User: The target is high-potential iron-sulfur protein from Pseudomonadota.

Target sequence: MPLTRRHFMILVTSVASTTVLPNGAQAAAPVLSENDPTALALGYKADASKVDKAKFSRYQSGQTCANCQLYQGAAGSEMGPCSTYGGKLVFAKGWCNAYVKKT

Starting minibinder: SQEKQQLQKIIPNLIPIIALMDDPGSQELLQIVLKVKKEGKKKSPREVAKKLLKIVKKLKKHVKKKNGKTSKEEKEELEEELDKHEEQLQKILR

Folding the sequences together gives this model.
């Protein structure tokens, strides 16, 4: 089913609403579900090896949240906040189509 | 400021829109948006708004040109959302 105008607006608004998460409150930050509407649209997988490479052809081996500019988790952490999902926690070994190599 | 708060809301909303387009031009725009986000902490709201407006206009052009994987309804929804952001940025600049 294609995205409707209302469904898409909810998706974008939800991302904006979560950008104001409390600092340091890891227990308050939800873990991003692979079934989250934004996660589904961007092909997020908690394990990058499970990415649908046929649909998301930009994926290249070695690309993970751990080396993504949008990942805000500490170096070596198992998971951390991601700006794409309004600070929801993503797995460091995951990937999504918003991937940008960290500089 | 109230203008900085508005800009802080616009920037994260652009990221998933750009990523949904899934083409080489959209990846360049994503890098530019992230640079604006990083530099915007040190710049005036008007200067940031000028840069974001250029990005939004380029993004609208990319959405109109993209014919592959994006449906007509999805393009219209993306264009409508981008028009809302463009209007918000123009108000800051006026």
């Amino acid at each position: 089913m294609p995205l409707t105008r209302r469904h898409f607006m909810i998706l974008v608004t939800s991302v904006a609403s979560t950008t104001v998460l409390p600092n340091g409150a890891q227990a308050a930050a939800p873990v991003l579900s692979e079934n989250d509407p934004t996660a589904l649209a961007l092909g997020y997988k908690a394990d990058a090896s499970k990415v649908d490479k046929a649909k998301f052809s930009r994926y290249q081996s070695g690309q993970t949240c751990a080396n993504c500019q949008l990942y805000q988790g500490a170096a070596g952490s198992e998971m951390g906040p991601c700006s794409t999902y309004g600070g929801k926690l993503v797995f460091a070994k995951g990937w999504c189509n918003a991937y940008v190599k960290k500089t | 400021s109230q203008e900085k708060q508005q800009l802080q809301k616009i920037i994260p909303n652009l990221i998933p829109i750009i990523a949904l387009m899934d083409d080489p031009g959209s990846q360049e725009l994503l890098q530019i948006v992230l640079k604006v986000k990083k530099e915007g902490k040190k710049k005036s709201p008007r200067e940031v708004a000028k840069k974001l407006l250029k990005i939004v206009k380029k993004l609208k052009k990319h959405v109109k040109k993209k014919n592959g994987k994006t449906s007509k309804e999805e393009k219209e929804e993306l264009e409508e959302e981008l028009d809302k952001h463009e209007e918000q940025l123009q108000k800051i600049l006026r």

Model: The structures and binding effects described here may be plausible, but all are computed rather than measured.

User: What does Leu20→Tyr + Gln31→Glu do to the starting binder?

Model: The pair is predicted to be advantageous and becomes the incumbent, the best design so far. The start has no reliable placement on the target. Now Tyr20, in binder helix 1, lies against target Phe8 and Ala41, while Glu31, in helix 2, meets target Val100. The broad aromatic ring may help anchor the binder, though either replacement could be responsible.

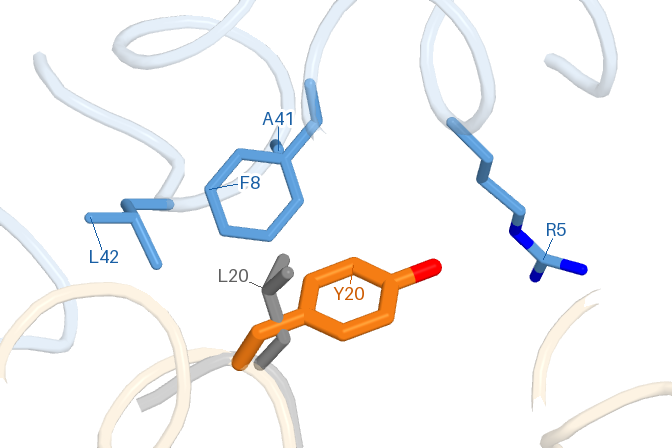
Leu20→Tyr near target Phe8 and Ala41, with the old side chain gray, the new one orange and target residues blue. Dashes in these pictures mark polar contacts in a single prediction; the text follows the consensus of the predictions, so the two can differ.

User: What about Glu31→Arg + Glu74→Asn?

Model: Computed binding is about level, so the incumbent stays. Position 31 rests on target Val100 with either charge. In helix 4, Asn74 trades a faint contact with target Arg5 for packing on Phe8. Binder Glu77 gains a salt bridge to target Arg5 while binder Asp22 loses one to target Arg58, and these may cancel.

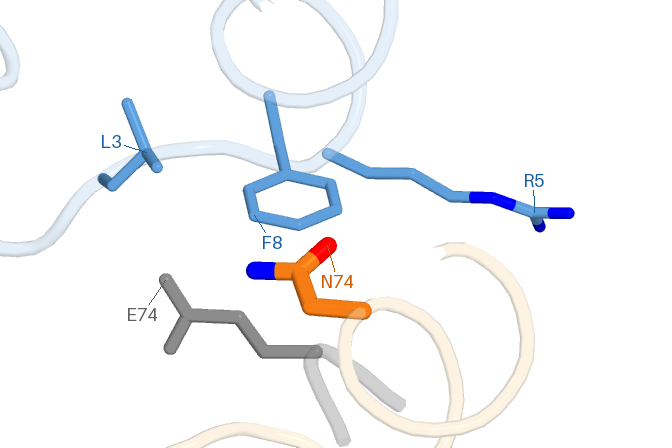
Glu74→Asn beside target Leu3, Arg5 and Phe8.

User: And Ile15→Val + Ala19→Leu + Leu78→Met + Glu81→Gln?

Model: The modelled interaction gets much weaker, with no dependable pose left. In the incumbent, Ile15 contacts target Leu70 and Thr84, while Ala19 nestles against target Leu42 and Ala98 and makes a backbone hydrogen bond to Asn97. Binder positions 78 and 81 have no lasting contact. Leucine may crowd the space at 19, but this step cannot isolate that.

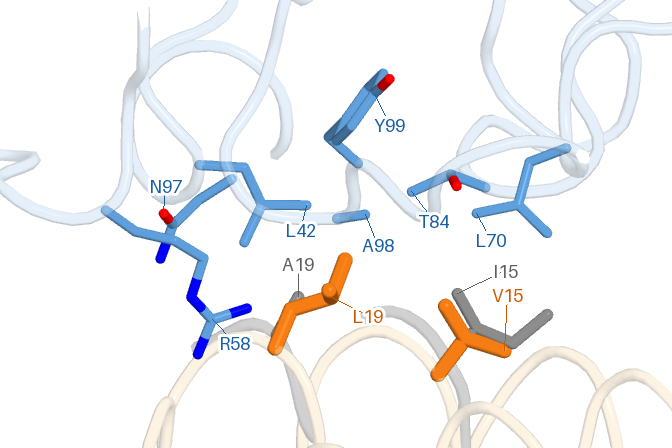
Ala19→Leu and Ile15→Val overlaid on the incumbent's pose, near target Leu42, Leu70, Thr84 and Ala98.

User: How does Asn13→Gln + Pro16→Ile + Glu81→Thr fare?

Model: It comes out far ahead in the prediction and is the new incumbent. Pro16 only grazes target Leu42 and Thr84, whereas Ile16 packs against target Val15 and Thr38. Position 13 moves from target Ala16 to Val12, Thr81 brushes the target, and binder Glu77 settles against target Arg5 and Phe8. Removing a proline could also steady helix 1, although the three replacements share the credit.

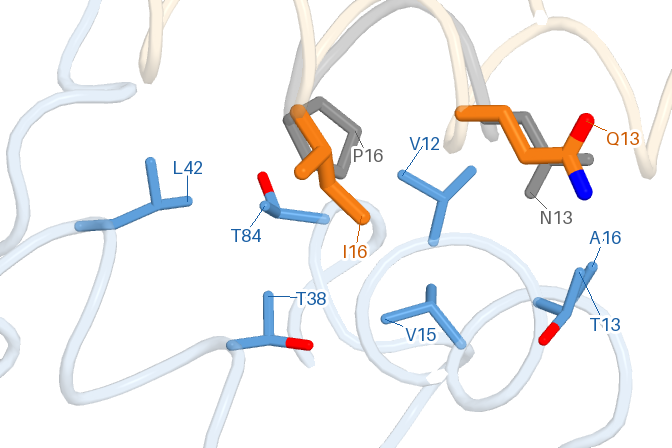
Pro16→Ile and Asn13→Gln among target Val12, Val15, Ala16 and Thr38.

User: What happens with Leu30→Trp?

Model: This is predicted to be severely damaging, and the binder no longer finds a clear placement. Leu30, in helix 2, sits against target Ala98 and Val100. Tryptophan is also hydrophobic, so the likely problem is a large, rigid ring that does not fit there.

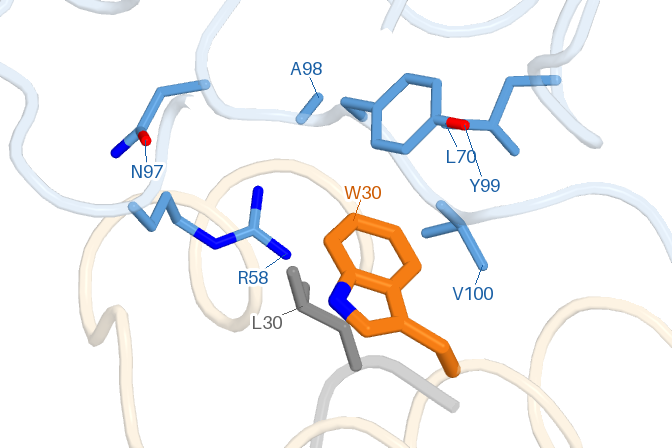
Leu30→Trp near target Ala98, Tyr99 and Val100.

User: And Pro12→Arg?

Model: Computed binding goes up, and Arg12 is carried forward. Proline only skims target Val15, Ser83 and Thr84, while arginine lies along Val15, Thr84 and Gly86. A few other contacts fade, and binder Glu73 gains one with target Arg5. Arg12 forms no salt bridge, so its reach and better helix propensity probably matter more than its charge.

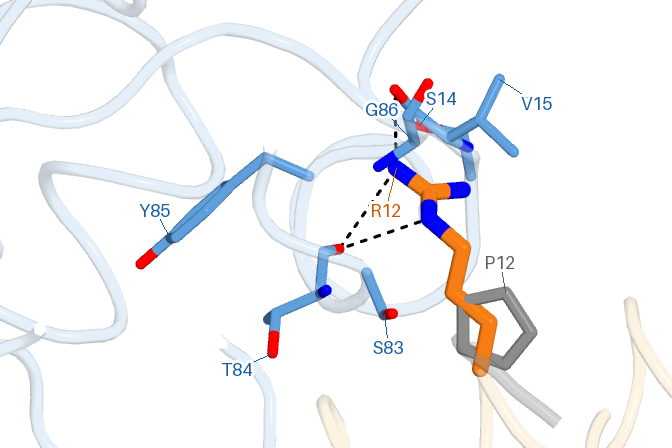
Pro12→Arg beside target Val15, Thr84 and Gly86.

User: What does Ile16→Thr + Gln27→Phe + Leu78→Ile give?

Model: It falls behind the incumbent in the prediction. Position 16 leaves target Thr38 for Leu11. Phe27 rests on target Arg58 and Asn97 but cannot make glutamine's hydrogen bond to Arg58, and binder Leu30 loses target Ala98. Position 78 still has no stable contact. Any of those losses could contribute.

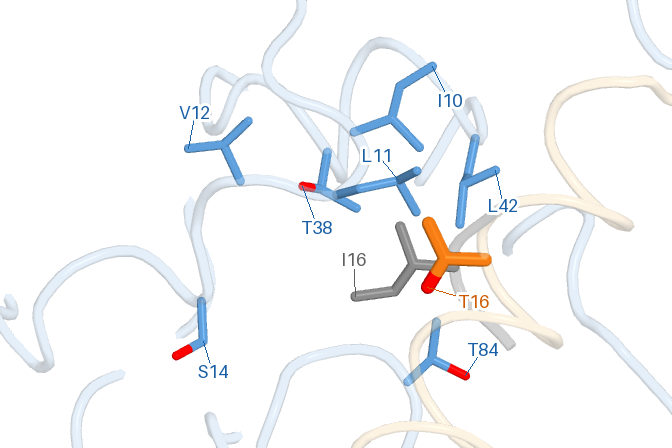
Ile16→Thr near target Leu11 and Thr38.

User: What about Lys9→Gln?

Model: The replacement is predicted to be tolerated, without displacing the incumbent. Lys9, in helix 1, has no persistent contact, and glutamine merely brushes target Ala16 and Ser17. Binder Glu73 lets go of target Arg5 at no apparent cost.

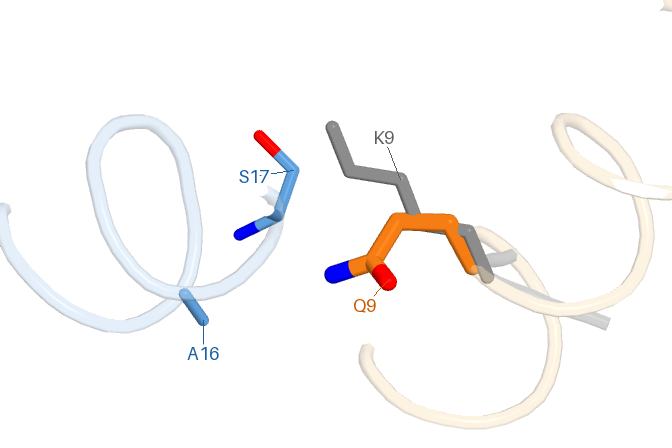
Lys9→Gln near target Ala16 and Ser17.

User: How about Ile16→Met?

Model: The modelled interaction gets weaker. Methionine reaches target Phe8 and Val12 instead of Thr38. In helix 4, Glu74 picks up target Met9, but Glu77 loses its salt bridge to target Arg5. The longer, flexible side chain may seat the binder differently.

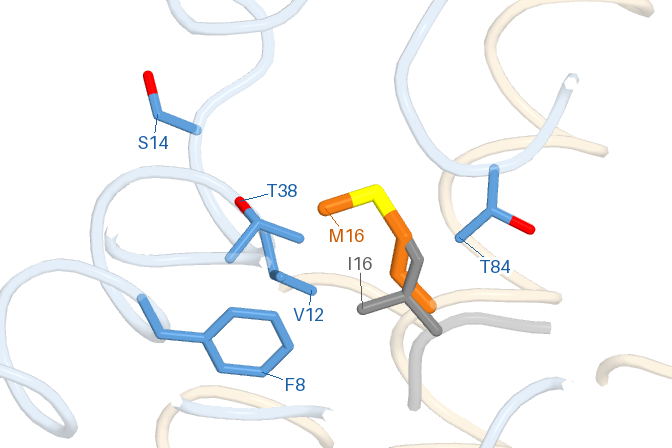
Ile16→Met among target Phe8, Val12 and Thr38.

User: And Ile16→Leu?

Model: Computed binding goes down. Leucine contacts target Val12 rather than Thr38. Binder Tyr20 and Lys69 gain contacts with target Arg5, but the Glu77 salt bridge disappears, as does binder Arg12's contact with target Thr84. Leucine and isoleucine are the same size, which suggests that shape matters here as well as hydrophobicity.

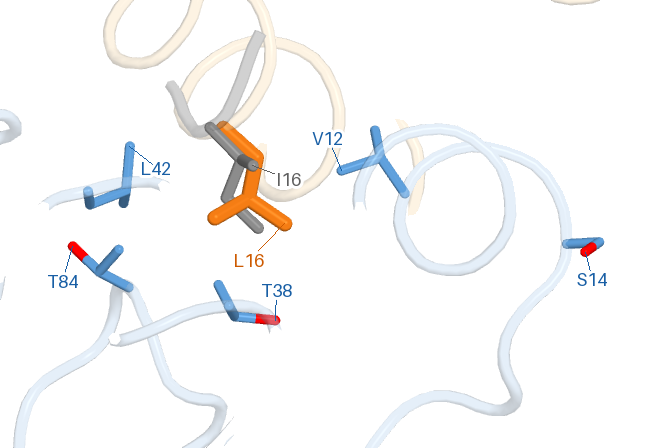
Ile16→Leu near target Val12 and Thr38.

User: What comes of Gln13→His + Leu30→Glu + Leu34→Trp?

Model: The set is predicted to be very damaging, and the binder shifts on the target. His13 hydrogen-bonds to the backbone of target Val15. Glu30 forms a salt bridge with target Arg58 but leaves Ala98, and Trp34 keeps target Gln69 and Val100 but loses Leu70. Binder Gln27 and Glu77 lose their bonds to target Arg58 and Arg5. The new polar contacts apparently cannot make up for the disturbed fit.

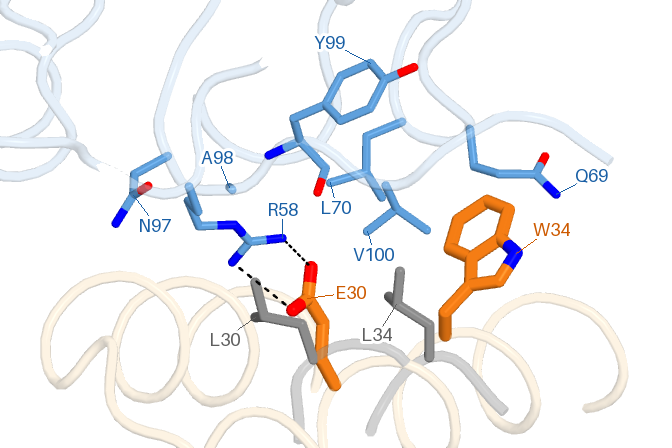
Leu30→Glu and Leu34→Trp near target Arg58, Gln69, Leu70, Ala98 and Val100.

User: And Arg12→Gln + Ile16→Thr + Glu76→Asp?

Model: This comes out far behind in the prediction, with no trustworthy pose. In the incumbent, Arg12 covers target Val15, Thr84 and Gly86, Ile16 meets target Thr38, and Glu76 forms a salt bridge with target Arg5. All three side chains get shorter, which may loosen several supports at once.

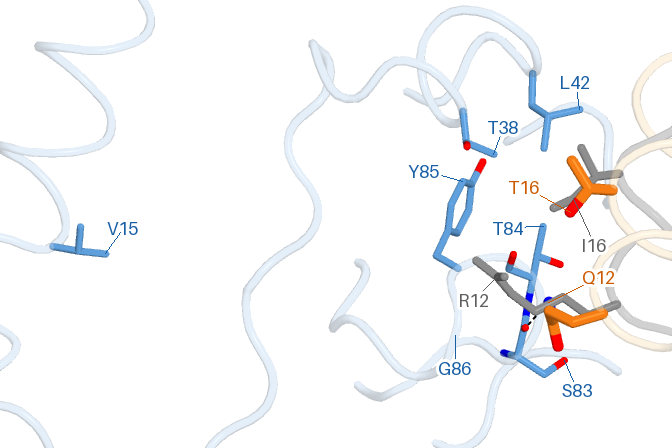
Arg12→Gln and Ile16→Thr near target Val15, Thr38, Thr84 and Gly86.

User: What does Gln6→Thr + Leu34→Ala + Lys41→Arg + Lys84→Glu do?

Model: The modelled interaction gets stronger, and all four join the incumbent. Only position 34, in helix 2, touches the target consistently: leucine contacts target Gln69, Leu70 and Val100, while alanine keeps just Val100. Binder Leu30 also loses target Val100. The contacts do not explain the gain, and no single replacement can claim it.

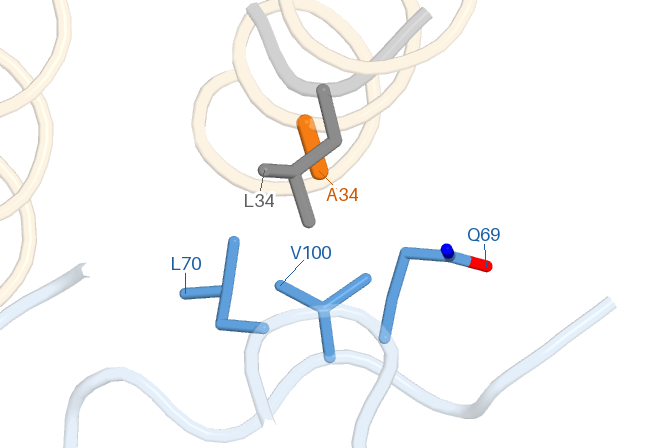
Leu34→Ala beside target Gln69, Leu70 and Val100.

User: How does Ile16→Ala + Gln27→Phe + Glu74→Lys compare?

Model: It is predicted to be damaging. Ala16 gives up packing on target Val12 and Thr38 and only grazes Leu42. Phe27 replaces the hydrogen bond to target Arg58 with packing, and binder Asp22 loses its salt bridge there. Lys74 moves from target Leu3 to Phe8. The result fits a preference for isoleucine at 16 without isolating it.

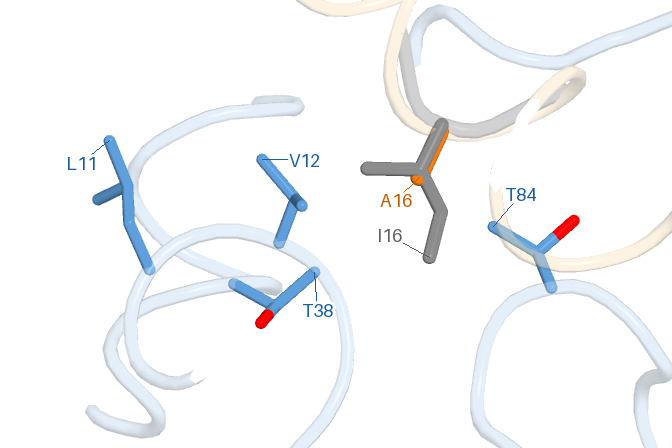
Ile16→Ala near target Val12 and Thr38.

User: What about Lys37→Asp + Glu73→Lys + Glu77→Ala?

Model: Computed binding hardly moves, and the incumbent remains. Ala77 keeps target Phe8 but loses the salt bridge and hydrogen bond to Arg5, while Lys73 brings a like charge near that arginine. Asp37 turns faint contacts into a hydrogen bond with target Ser83, and binder Glu31 and Ala34 gain packing. Those gains may compensate, or the Glu77 bridge may be dispensable.

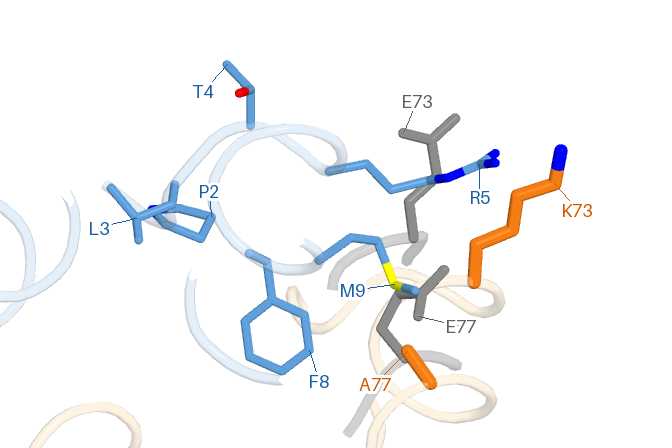
Glu77→Ala and Glu73→Lys near target Leu3, Arg5 and Phe8.

User: And Lys9→Gln + Met21→Ile + Lys69→Leu?

Model: The trio is predicted to be tolerated but is not kept. None of these binder positions, two in helix 1 and one in a loop, has a steady contact before or after, which probably explains the indifference.

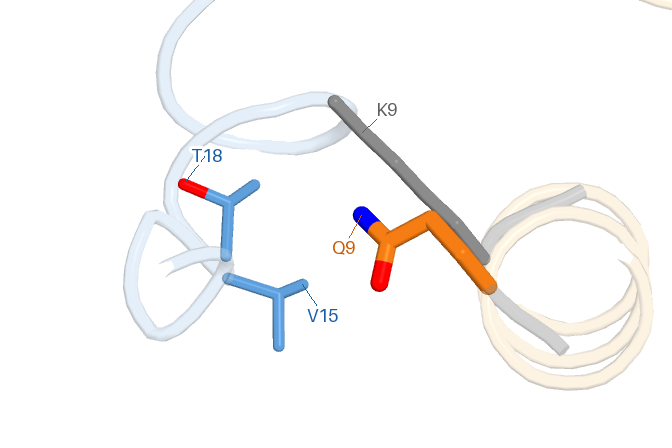
Lys9→Gln with target Val15 and Thr18.

User: What happens with Gln8→Arg?

Model: The modelled interaction is essentially unchanged, so Gln8 stays. Neither side chain engages the target from this part of helix 1, and the added charge has no evident partner.

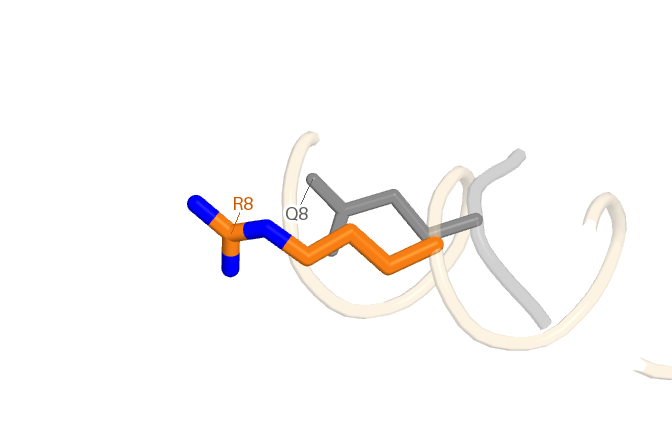
Gln8→Arg, with no target residue close enough to draw.

User: And Ile15→Asn + Gln27→Trp + Glu31→Tyr?

Model: It draws level in the prediction, leaving the incumbent in place. Asn15 only skims target Leu70 and Thr84, where isoleucine packs. Trp27 lies against target Arg58, which loses its hydrogen bond from position 27 and its salt bridge from binder Asp22. Tyr31 firms up a faint contact with target Val100, so aromatic packing may offset the losses.

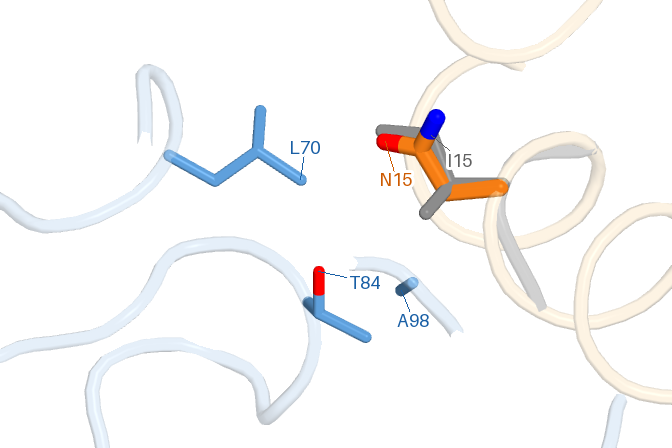
Ile15→Asn near target Leu70, Thr84 and Ala98.

User: Which design is best overall, and what does this target want?

Model: The best is the incumbent formed by Gln6→Thr + Leu34→Ala + Lys41→Arg + Lys84→Glu, which also carries Arg12, Gln13, Ile16, Tyr20, Glu31 and Thr81. It is far ahead of the start in the prediction, with a confidently modelled interface.

Final sequence: SQEKQTLQKIIRQLIIIIAYMDDPGSQELLEIVAKVKKEGRKKSPREVAKKLLKIVKKLKKHVKKKNGKTSKEEKEELEETLDEHEEQLQKILR

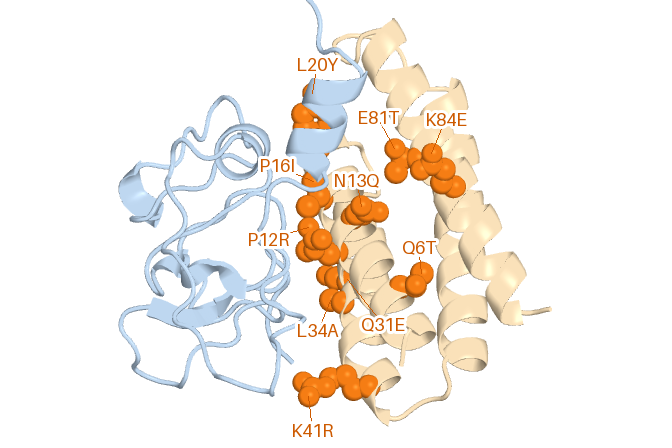
The final complex, with the target pale blue, the binder pale orange and side chains that differ from the start as orange spheres.

The predictions favor a closely fitted, largely nonpolar face on binder helix 1. Ile16, against target Val12 and Thr38, is the clearest preference, since even methionine and leucine do less well. Arginine is favored over proline at 12, lying along target Val15 and Thr84. Small Ala19 against target Leu42 and Ala98, and aromatic Tyr20 against target Ala41, also look worth keeping, though neither is tested alone.

On helix 2, the predictions favor a medium-sized hydrophobic residue at 30, facing target Ala98, while alanine suffices at 34 against target Val100. Position 31 accepts varied side chains.

Polar contacts complete the modelled interface: binder Asp22 and Gln27 meet target Arg58, and binder Glu77 and Glu80 meet target Arg5. Those from 22, 27 and 77 can be lost without a net predicted cost when other contacts form.

The predictions argue against tryptophan at 30, against replacing Ile16, and against trading a snug fit for a new salt bridge.